Client: A histidine sits beside a hydrophobic patch on my target, adenine phosphoribosyltransferase from a Sordariomyceta fungus.

The target sequence is: MLPTAPNFPGKDIDFRYVLNIAKQKGGLALCTSLLKSHFLGDWKKVDAVVTSETSGYVLASPLAMEIEIPLVLIAKGNKFPPPTVSVQRRMSYISSRILNASDKGRFEVDANVVRKGDSVVIVDDVLATGETLVAVLELLVKVGLQPEDISVMVAAEFPFHRGREKLWAHGFGRVAVQSLLVLDGQ

My starting 70-residue minibinder is: SKLKEFNKEEIEELLKENFYAAIKAFQDGDKKRGKKIAKLGEKARENGYPPEDLNELAEEVNKFLEEEAQ

In silico complex, binder last:
Amino acid sequence: MLPTAPNFPGKDIDFRYVLNIAKQKGGLALCTSLLKSHFLGDWKKVDAVVTSETSGYVLASPLAMEIEIPLVLIAKGNKFPPPTVSVQRRMSYISSRILNASDKGRFEVDANVVRKGDSVVIVDDVLATGETLVAVLELLVKVGLQPEDISVMVAAEFPFHRGREKLWAHGFGRVAVQSLLVLDGQ
Amino acid sequence: SKLKEFNKEEIEELLKENFYAAIKAFQDGDKKRGKKIAKLGEKARENGYPPEDLNELAEEVNKFLEEEAQ
Repeated sequence: MLPTAPNFPGKDIDFRYVLNIAKQKGGLALCTSLLKSHFLGDWKKVDAVVTSETSGYVLASPLAMEIEIPLVLIAKGNKFPPPTVSVQRRMSYISSRILNASDKGRFEVDANVVRKGDSVVIVDDVLATGETLVAVLELLVKVGLQPEDISVMVAAEFPFHRGREKLWAHGFGRVAVQSLLVLDGQ
Repeated sequence: SKLKEFNKEEIEELLKENFYAAIKAFQDGDKKRGKKIAKLGEKARENGYPPEDLNELAEEVNKFLEEEAQ
């Protein structure tokens, strides 16, 4: 069993503070450098960076540029010309009452930008409840990727929301998930 | 002096500390220090995490964290 210690007082850096660094001169470049250097795998074996709308785009785009590999975008609703692959997420009780099965619950990807046998890294800013991540993972499996070829890197994780348990419950317990900060609360 | 050897778990923990310290120093206004700490992590990765680079990174990270605790 690997020892896990809490991160340093996570209350000094919350989700807003991580994205807020991008407002400062040089801040996005620092974030990009840190994401690039902290991925525990080998970028040379990664075929693409995958990210979902919207905040994930902020971190993933400069990273994909810096590493010089394709950026695969997952969008809500009908944003891509066919052919696309899509999933509709099962919504929580509250979400289903509000969304009324709208396009806001549907994720899609261009079927031509990721292929069977690809190894990919999903990059996002936060892992909290895991609902978004499960939808992204289901979409990638539907396109033909295997869970063992998918890695996840998030800037911050909030274990209070039990996002990893959500992944396990949906069959994604063997997907490698790397969190750069592990934060209390929220 | 004597270099510490880092196992896998210790490397992963140091990388989390590296990430925190670089961002925190930068956000607190010491942008040069934040960039220096980030570059030490980048160097360690580029070289495959040799003890020399990990010890240099750890020294700078620990120095920052000790100052933060005061």

Consultant: That is target His38, which meets the binder's first helix, as does nearby Leu34. Every structure and outcome I describe is computed rather than measured.

Client: Taking the start as our reference, would Lys16Val + Phe26Gln + Gln27Phe make the binder better?

Consultant: Probably not; it is predicted to be far worse. In the reference, binder Phe26 nestles among target Ile21, Gln24, Gly26, Gly27 and Leu30. Glutamine may fill that space poorly, but this variant has no reliable pose to check.

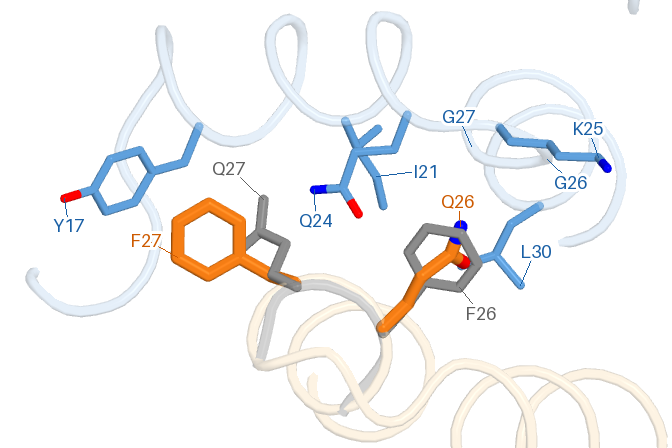
Phe26Gln + Gln27Phe overlaid on the reference pose, with old side chains gray, new ones orange and target residues, including Ile21 and Leu30, blue. Here and below, any dashes link polar atoms that lie close in one sampled model; a bond that most other predictions lack is treated as absent in the text.

Client: Any binding benefit from Glu12Arg + Phe19Leu?

Consultant: None; it is a large predicted liability. Binder position 12 lets go of target Leu40, while Leu19 lacks the phenylalanine's contact with target Leu181 and backbone hydrogen bond to His38. Neighboring packing also thins, suggesting a poorly seated helix.

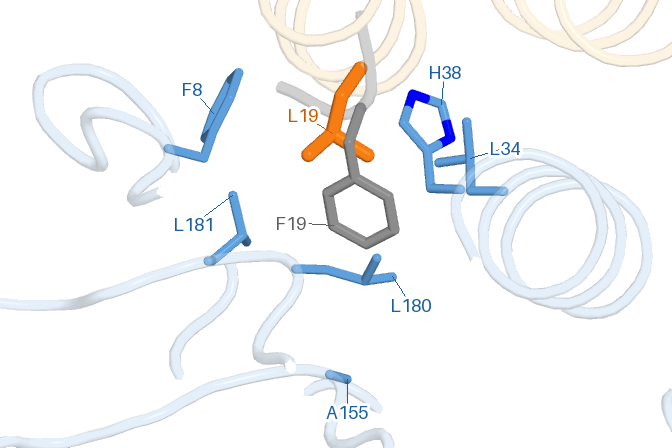
Phe19Leu beside target Leu34, His38, Leu180 and Leu181.

Client: Which direction does binding move with Tyr20Ala + Ala22Glu + Gln27Gly?

Consultant: Sharply downward in the prediction, with no trustworthy pose. Plausible causes are removing a ring from target Phe8, Ile13 and Leu181, pushing a charge against Leu34, and loosening the binder's helix with glycine.

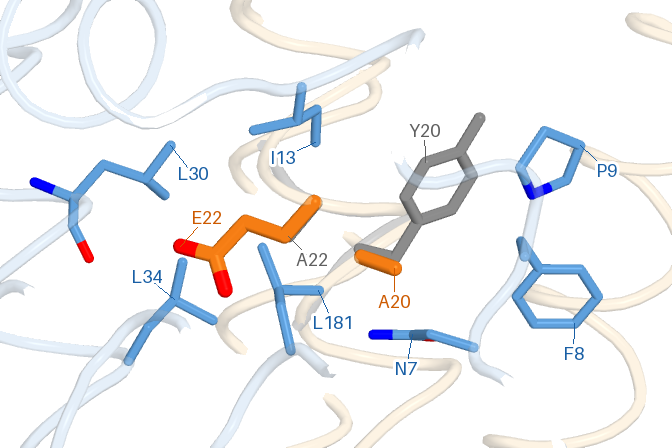
Tyr20Ala + Ala22Glu overlaid on the reference pose, near target Phe8, Ile13 and Leu34.

Client: Can you tell me whether Phe19Met + Lys31Gln improves or worsens binding?

Consultant: It worsens predicted binding. Like leucine, binder Met19 misses target Leu181. Binder position 31 trades a hydrogen bond to the backbone of target Lys25 for one to Gln24, and the pose shifts. A flexible chain may substitute poorly for a broad ring.

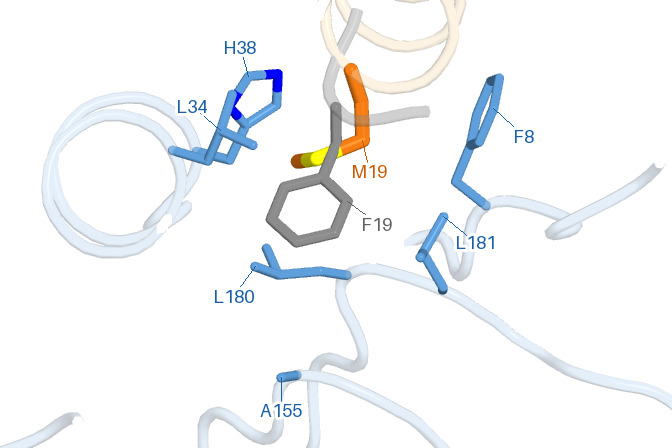
Phe19Met among target Leu34, His38, Leu180 and Leu181.

Client: Would Tyr20His + Arg45Trp make the binder better?

Consultant: Probably not; it looks much worse computationally, and its placement is uncertain. Binder Arg45 donates hydrogen bonds to the target backbone at Phe39 and Gly41, which tryptophan is unlikely to reproduce. Histidine also offers less hydrophobic surface than tyrosine.

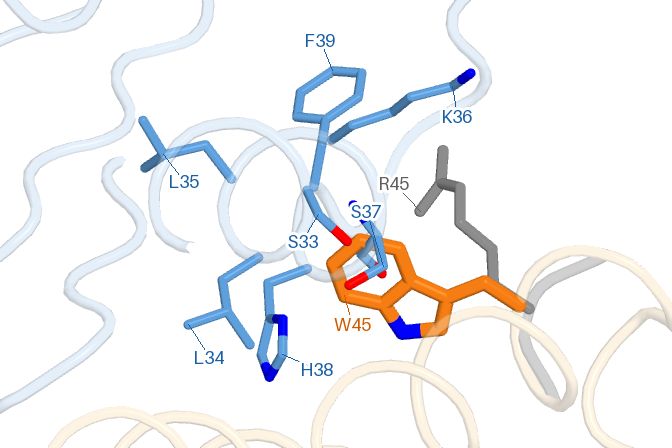
Arg45Trp overlaid on the reference pose, by target Ser37, His38 and Phe39.

Client: Any benefit from Gln27Ala + Gly34Ala?

Consultant: Yes, a predicted benefit, so this becomes the reference. Binder position 27 leaves target Ile21, position 34 still only grazes Leu30, and some packing on target Phe8 goes. Binder Glu68 no longer sits near the like-charged target Asp12, but otherwise the contacts explain little. Alanine may stabilize both binder helices.

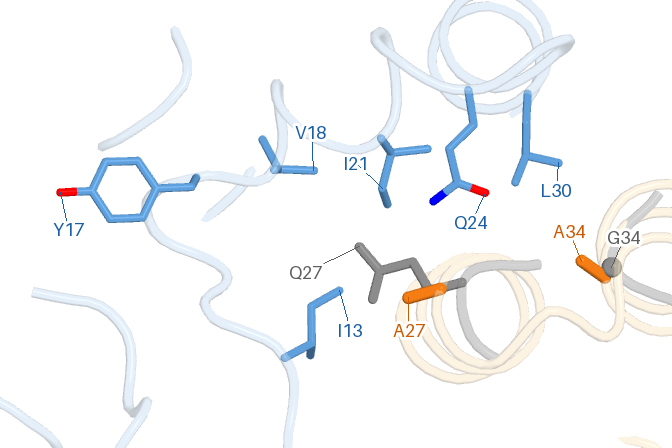
Gln27Ala + Gly34Ala with target Tyr17, Ile21 and Leu30.

Client: Which direction does binding move with Lys16Ala + Glu42Lys?

Consultant: Downward, as modelled. Binder Lys16 skims target Ser179 through Val182, whereas Ala16 rests against Ala5 and Phe8. Binder position 42 reverses charge but stays at the fringe of target Ser37. These contacts don't explain the decline.

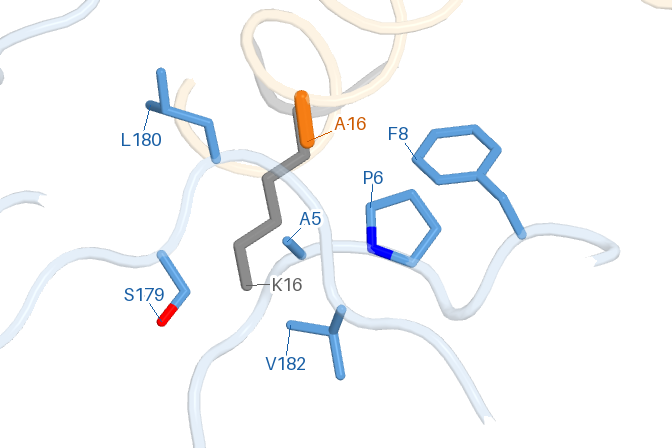
Lys16Ala with target Ala5, Phe8, Ser179 and Val182.

Client: Does Ala38Ile + Arg45Asn improve or worsen binding?

Consultant: It is predicted to worsen it greatly, leaving no dependable pose. Asparagine is probably too short for arginine's hydrogen bonds to the target backbone, and isoleucine may crowd target Leu34 where alanine fits.

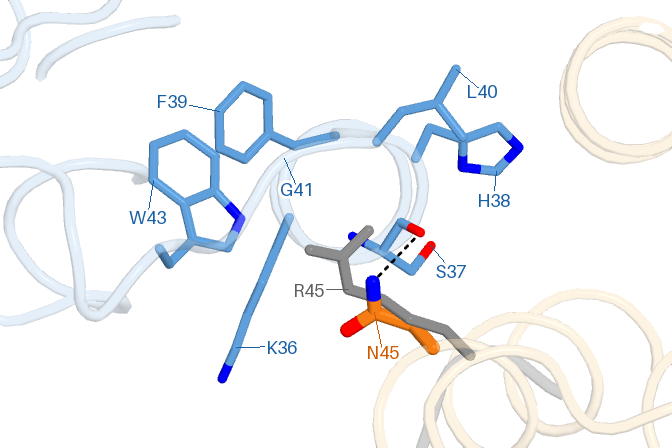
Arg45Asn near target Ser37, Phe39 and Gly41.

Client: Would Lys16Arg + Asn18Lys + Tyr49Phe make the binder better?

Consultant: Probably, yes, by a wide predicted margin; this is the new reference. Binder Arg16 lies against target Ser179, Leu180 and Val182, which lysine only skims. Binder Lys18 exchanges asparagine's hydrogen bond to target His38 for bonds to Ser37 and the Leu34 backbone. In a binder loop, Phe49 covers target Leu40, whereas tyrosine merely brushes Ser37.

The pose shifts, bringing binder Lys8, Ile11 and Leu15 onto that leucine too. Burying it may help, though no mutation can be credited alone.

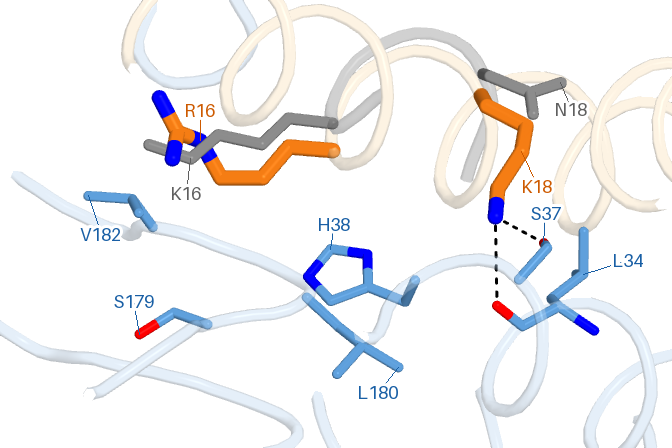
Lys16Arg + Asn18Lys with target Leu34, Ser37, Ser179 and Val182.

Client: Any binding benefit from Phe19Met + Phe49Tyr + Leu65Phe?

Consultant: None; it is a severe computed liability, without a credible pose. The variant removes the ring touching target Val18, Leu34, Leu180 and Leu181, and restores a polar hydroxyl near Leu40. Either could hurt, as could extra bulk at binder position 65, which has no stable target contact in the reference.

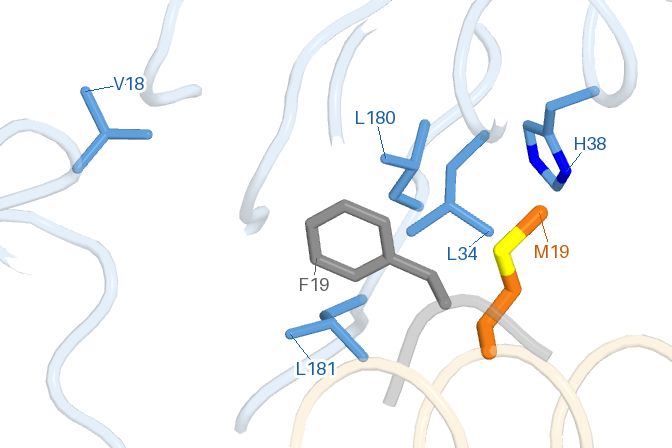
Phe19Met among target Val18, Leu34, Leu180 and Leu181.

Client: Which direction does binding move with Glu17Gln + Asn62Gln?

Consultant: Nowhere; the prediction stays about flat, and the reference stands. Binder position 17 goes from grazing target Phe8 to touching Ala5, while position 62, in the third helix, remains disengaged. Both seem peripheral.

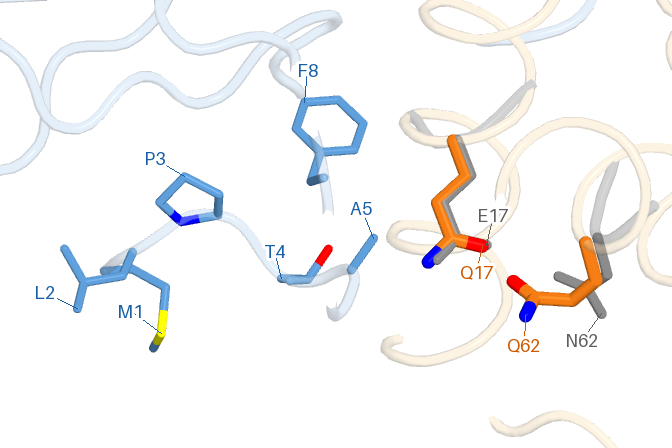
Glu17Gln + Asn62Gln near target Pro3, Ala5 and Phe8.

Client: Can you tell me whether Glu12Lys + Glu13Gln + Arg16Ala improves or worsens binding?

Consultant: It worsens modelled binding considerably. Binder Ala16 loses arginine's packing along target Ser179, Leu180 and Val182, presumably for lack of reach. Target Leu40 keeps binder position 12 but loses Lys8 and Ile11. Binder Gln13 gains target Pro6, apparently too little to compensate.

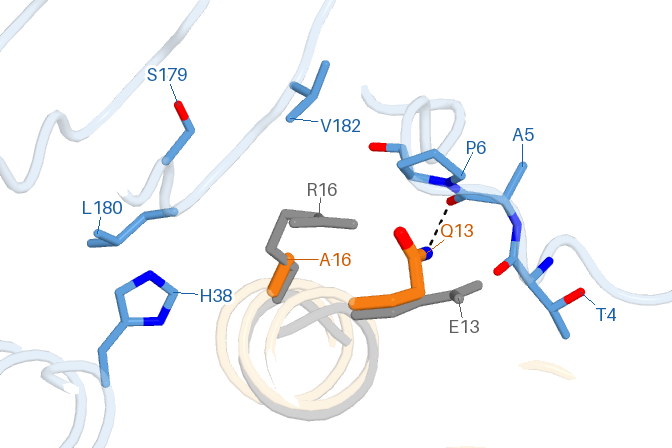
Arg16Ala + Glu13Gln with target Pro6, Ser179, Leu180 and Val182.

Client: Would Glu17Ala + Tyr20Phe + Ala22Ser make the binder better?

Consultant: Probably not; predicted binding looks unchanged, so the reference stays. Binder Phe20 retains target Phe8 and Ile13, suggesting the hydroxyl is dispensable, and binder Ser22 still fits against Leu34. Binder Ala17 picks up target Pro3 and Ala5 without evident gain.

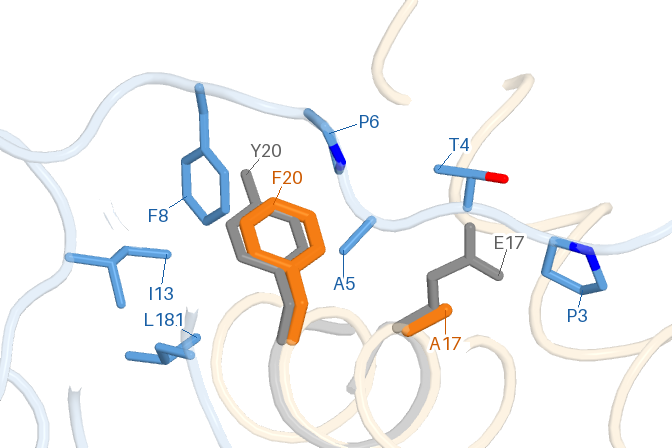
Tyr20Phe + Glu17Ala with target Pro3, Ala5, Phe8 and Ile13.

Client: Any benefit from Phe19Tyr + Phe26Thr + Glu42His?

Consultant: None; expect a major liability. No convincing pose emerges, so I can only infer causes: a hydroxyl in the hydrophobic surroundings of binder position 19, a missing ring at 26, or disruption of the hydrogen bond from binder Glu42 to target Ser33.

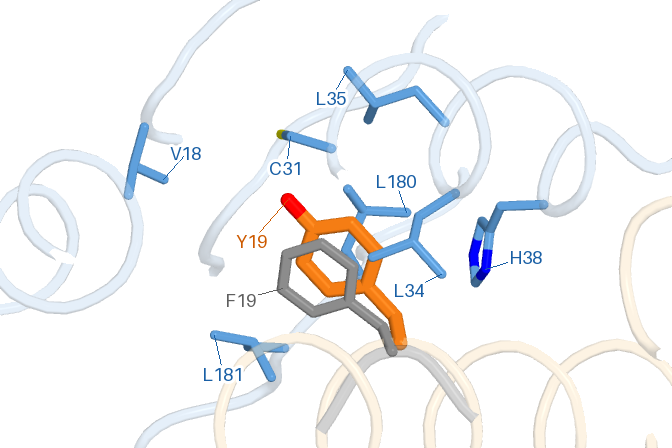
Phe19Tyr among target Val18, Leu34, Leu180 and Leu181.

Client: Which direction does binding move with Glu17Phe + Lys18Phe?

Consultant: Steeply downward, by prediction. Binder Phe18 still touches target Leu34 and Ser37, but its ring cannot donate lysine's hydrogen bonds. Binder Phe17 gains target Pro3 and Phe8, while binder Lys8 and Ile11 leave Leu40. Added hydrophobic surface apparently cannot offset those losses.

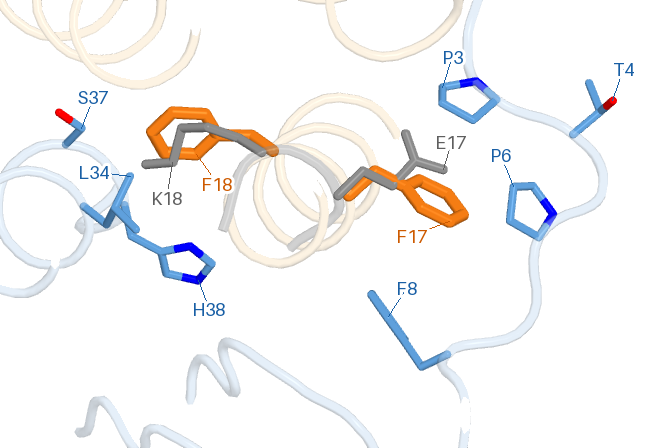
Lys18Phe + Glu17Phe with target Pro3, Phe8, Leu34 and Ser37.

Client: Which design is best overall?

Consultant: The one carrying Lys16Arg + Asn18Lys + Gln27Ala + Gly34Ala + Tyr49Phe. It is predicted to be far better than the start, with a confidently modelled interface.

Its sequence is: SKLKEFNKEEIEELLREKFYAAIKAFADGDKKRAKKIAKLGEKARENGFPPEDLNELAEEVNKFLEEEAQ

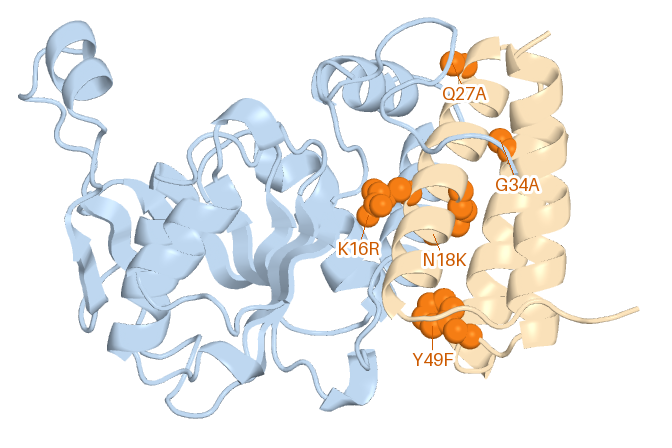
The final complex, with the target pale blue, the binder pale orange and side chains that differ from the start as orange spheres.

Client: So what does this target want from a binder?

Consultant: The predictions favor an aromatic face on the binder's first helix: Phe19 against target Leu34, Leu180 and Leu181, Phe26 against Ile21 and Leu30, and tyrosine or phenylalanine at binder position 20 against Phe8 and Ile13. Binder Ile11, Leu15 and Phe49 add hydrophobic cover for target Leu40.

Around these, they favor long, basic binder side chains: Arg16 along target Ser179 to Val182, and Lys18 and Arg45 hydrogen bonding to the target backbone. Small residues suit binder positions 22, 27 and 34.

Because the mutations come in groups, individual preferences remain inferences. Still, the predictions argue against replacing binder Phe19, Phe26 or Arg45, shortening Arg16, or trading Lys18's hydrogen bonds for bulk, and they show no clear reward for extra contact with the target's N-terminal stretch.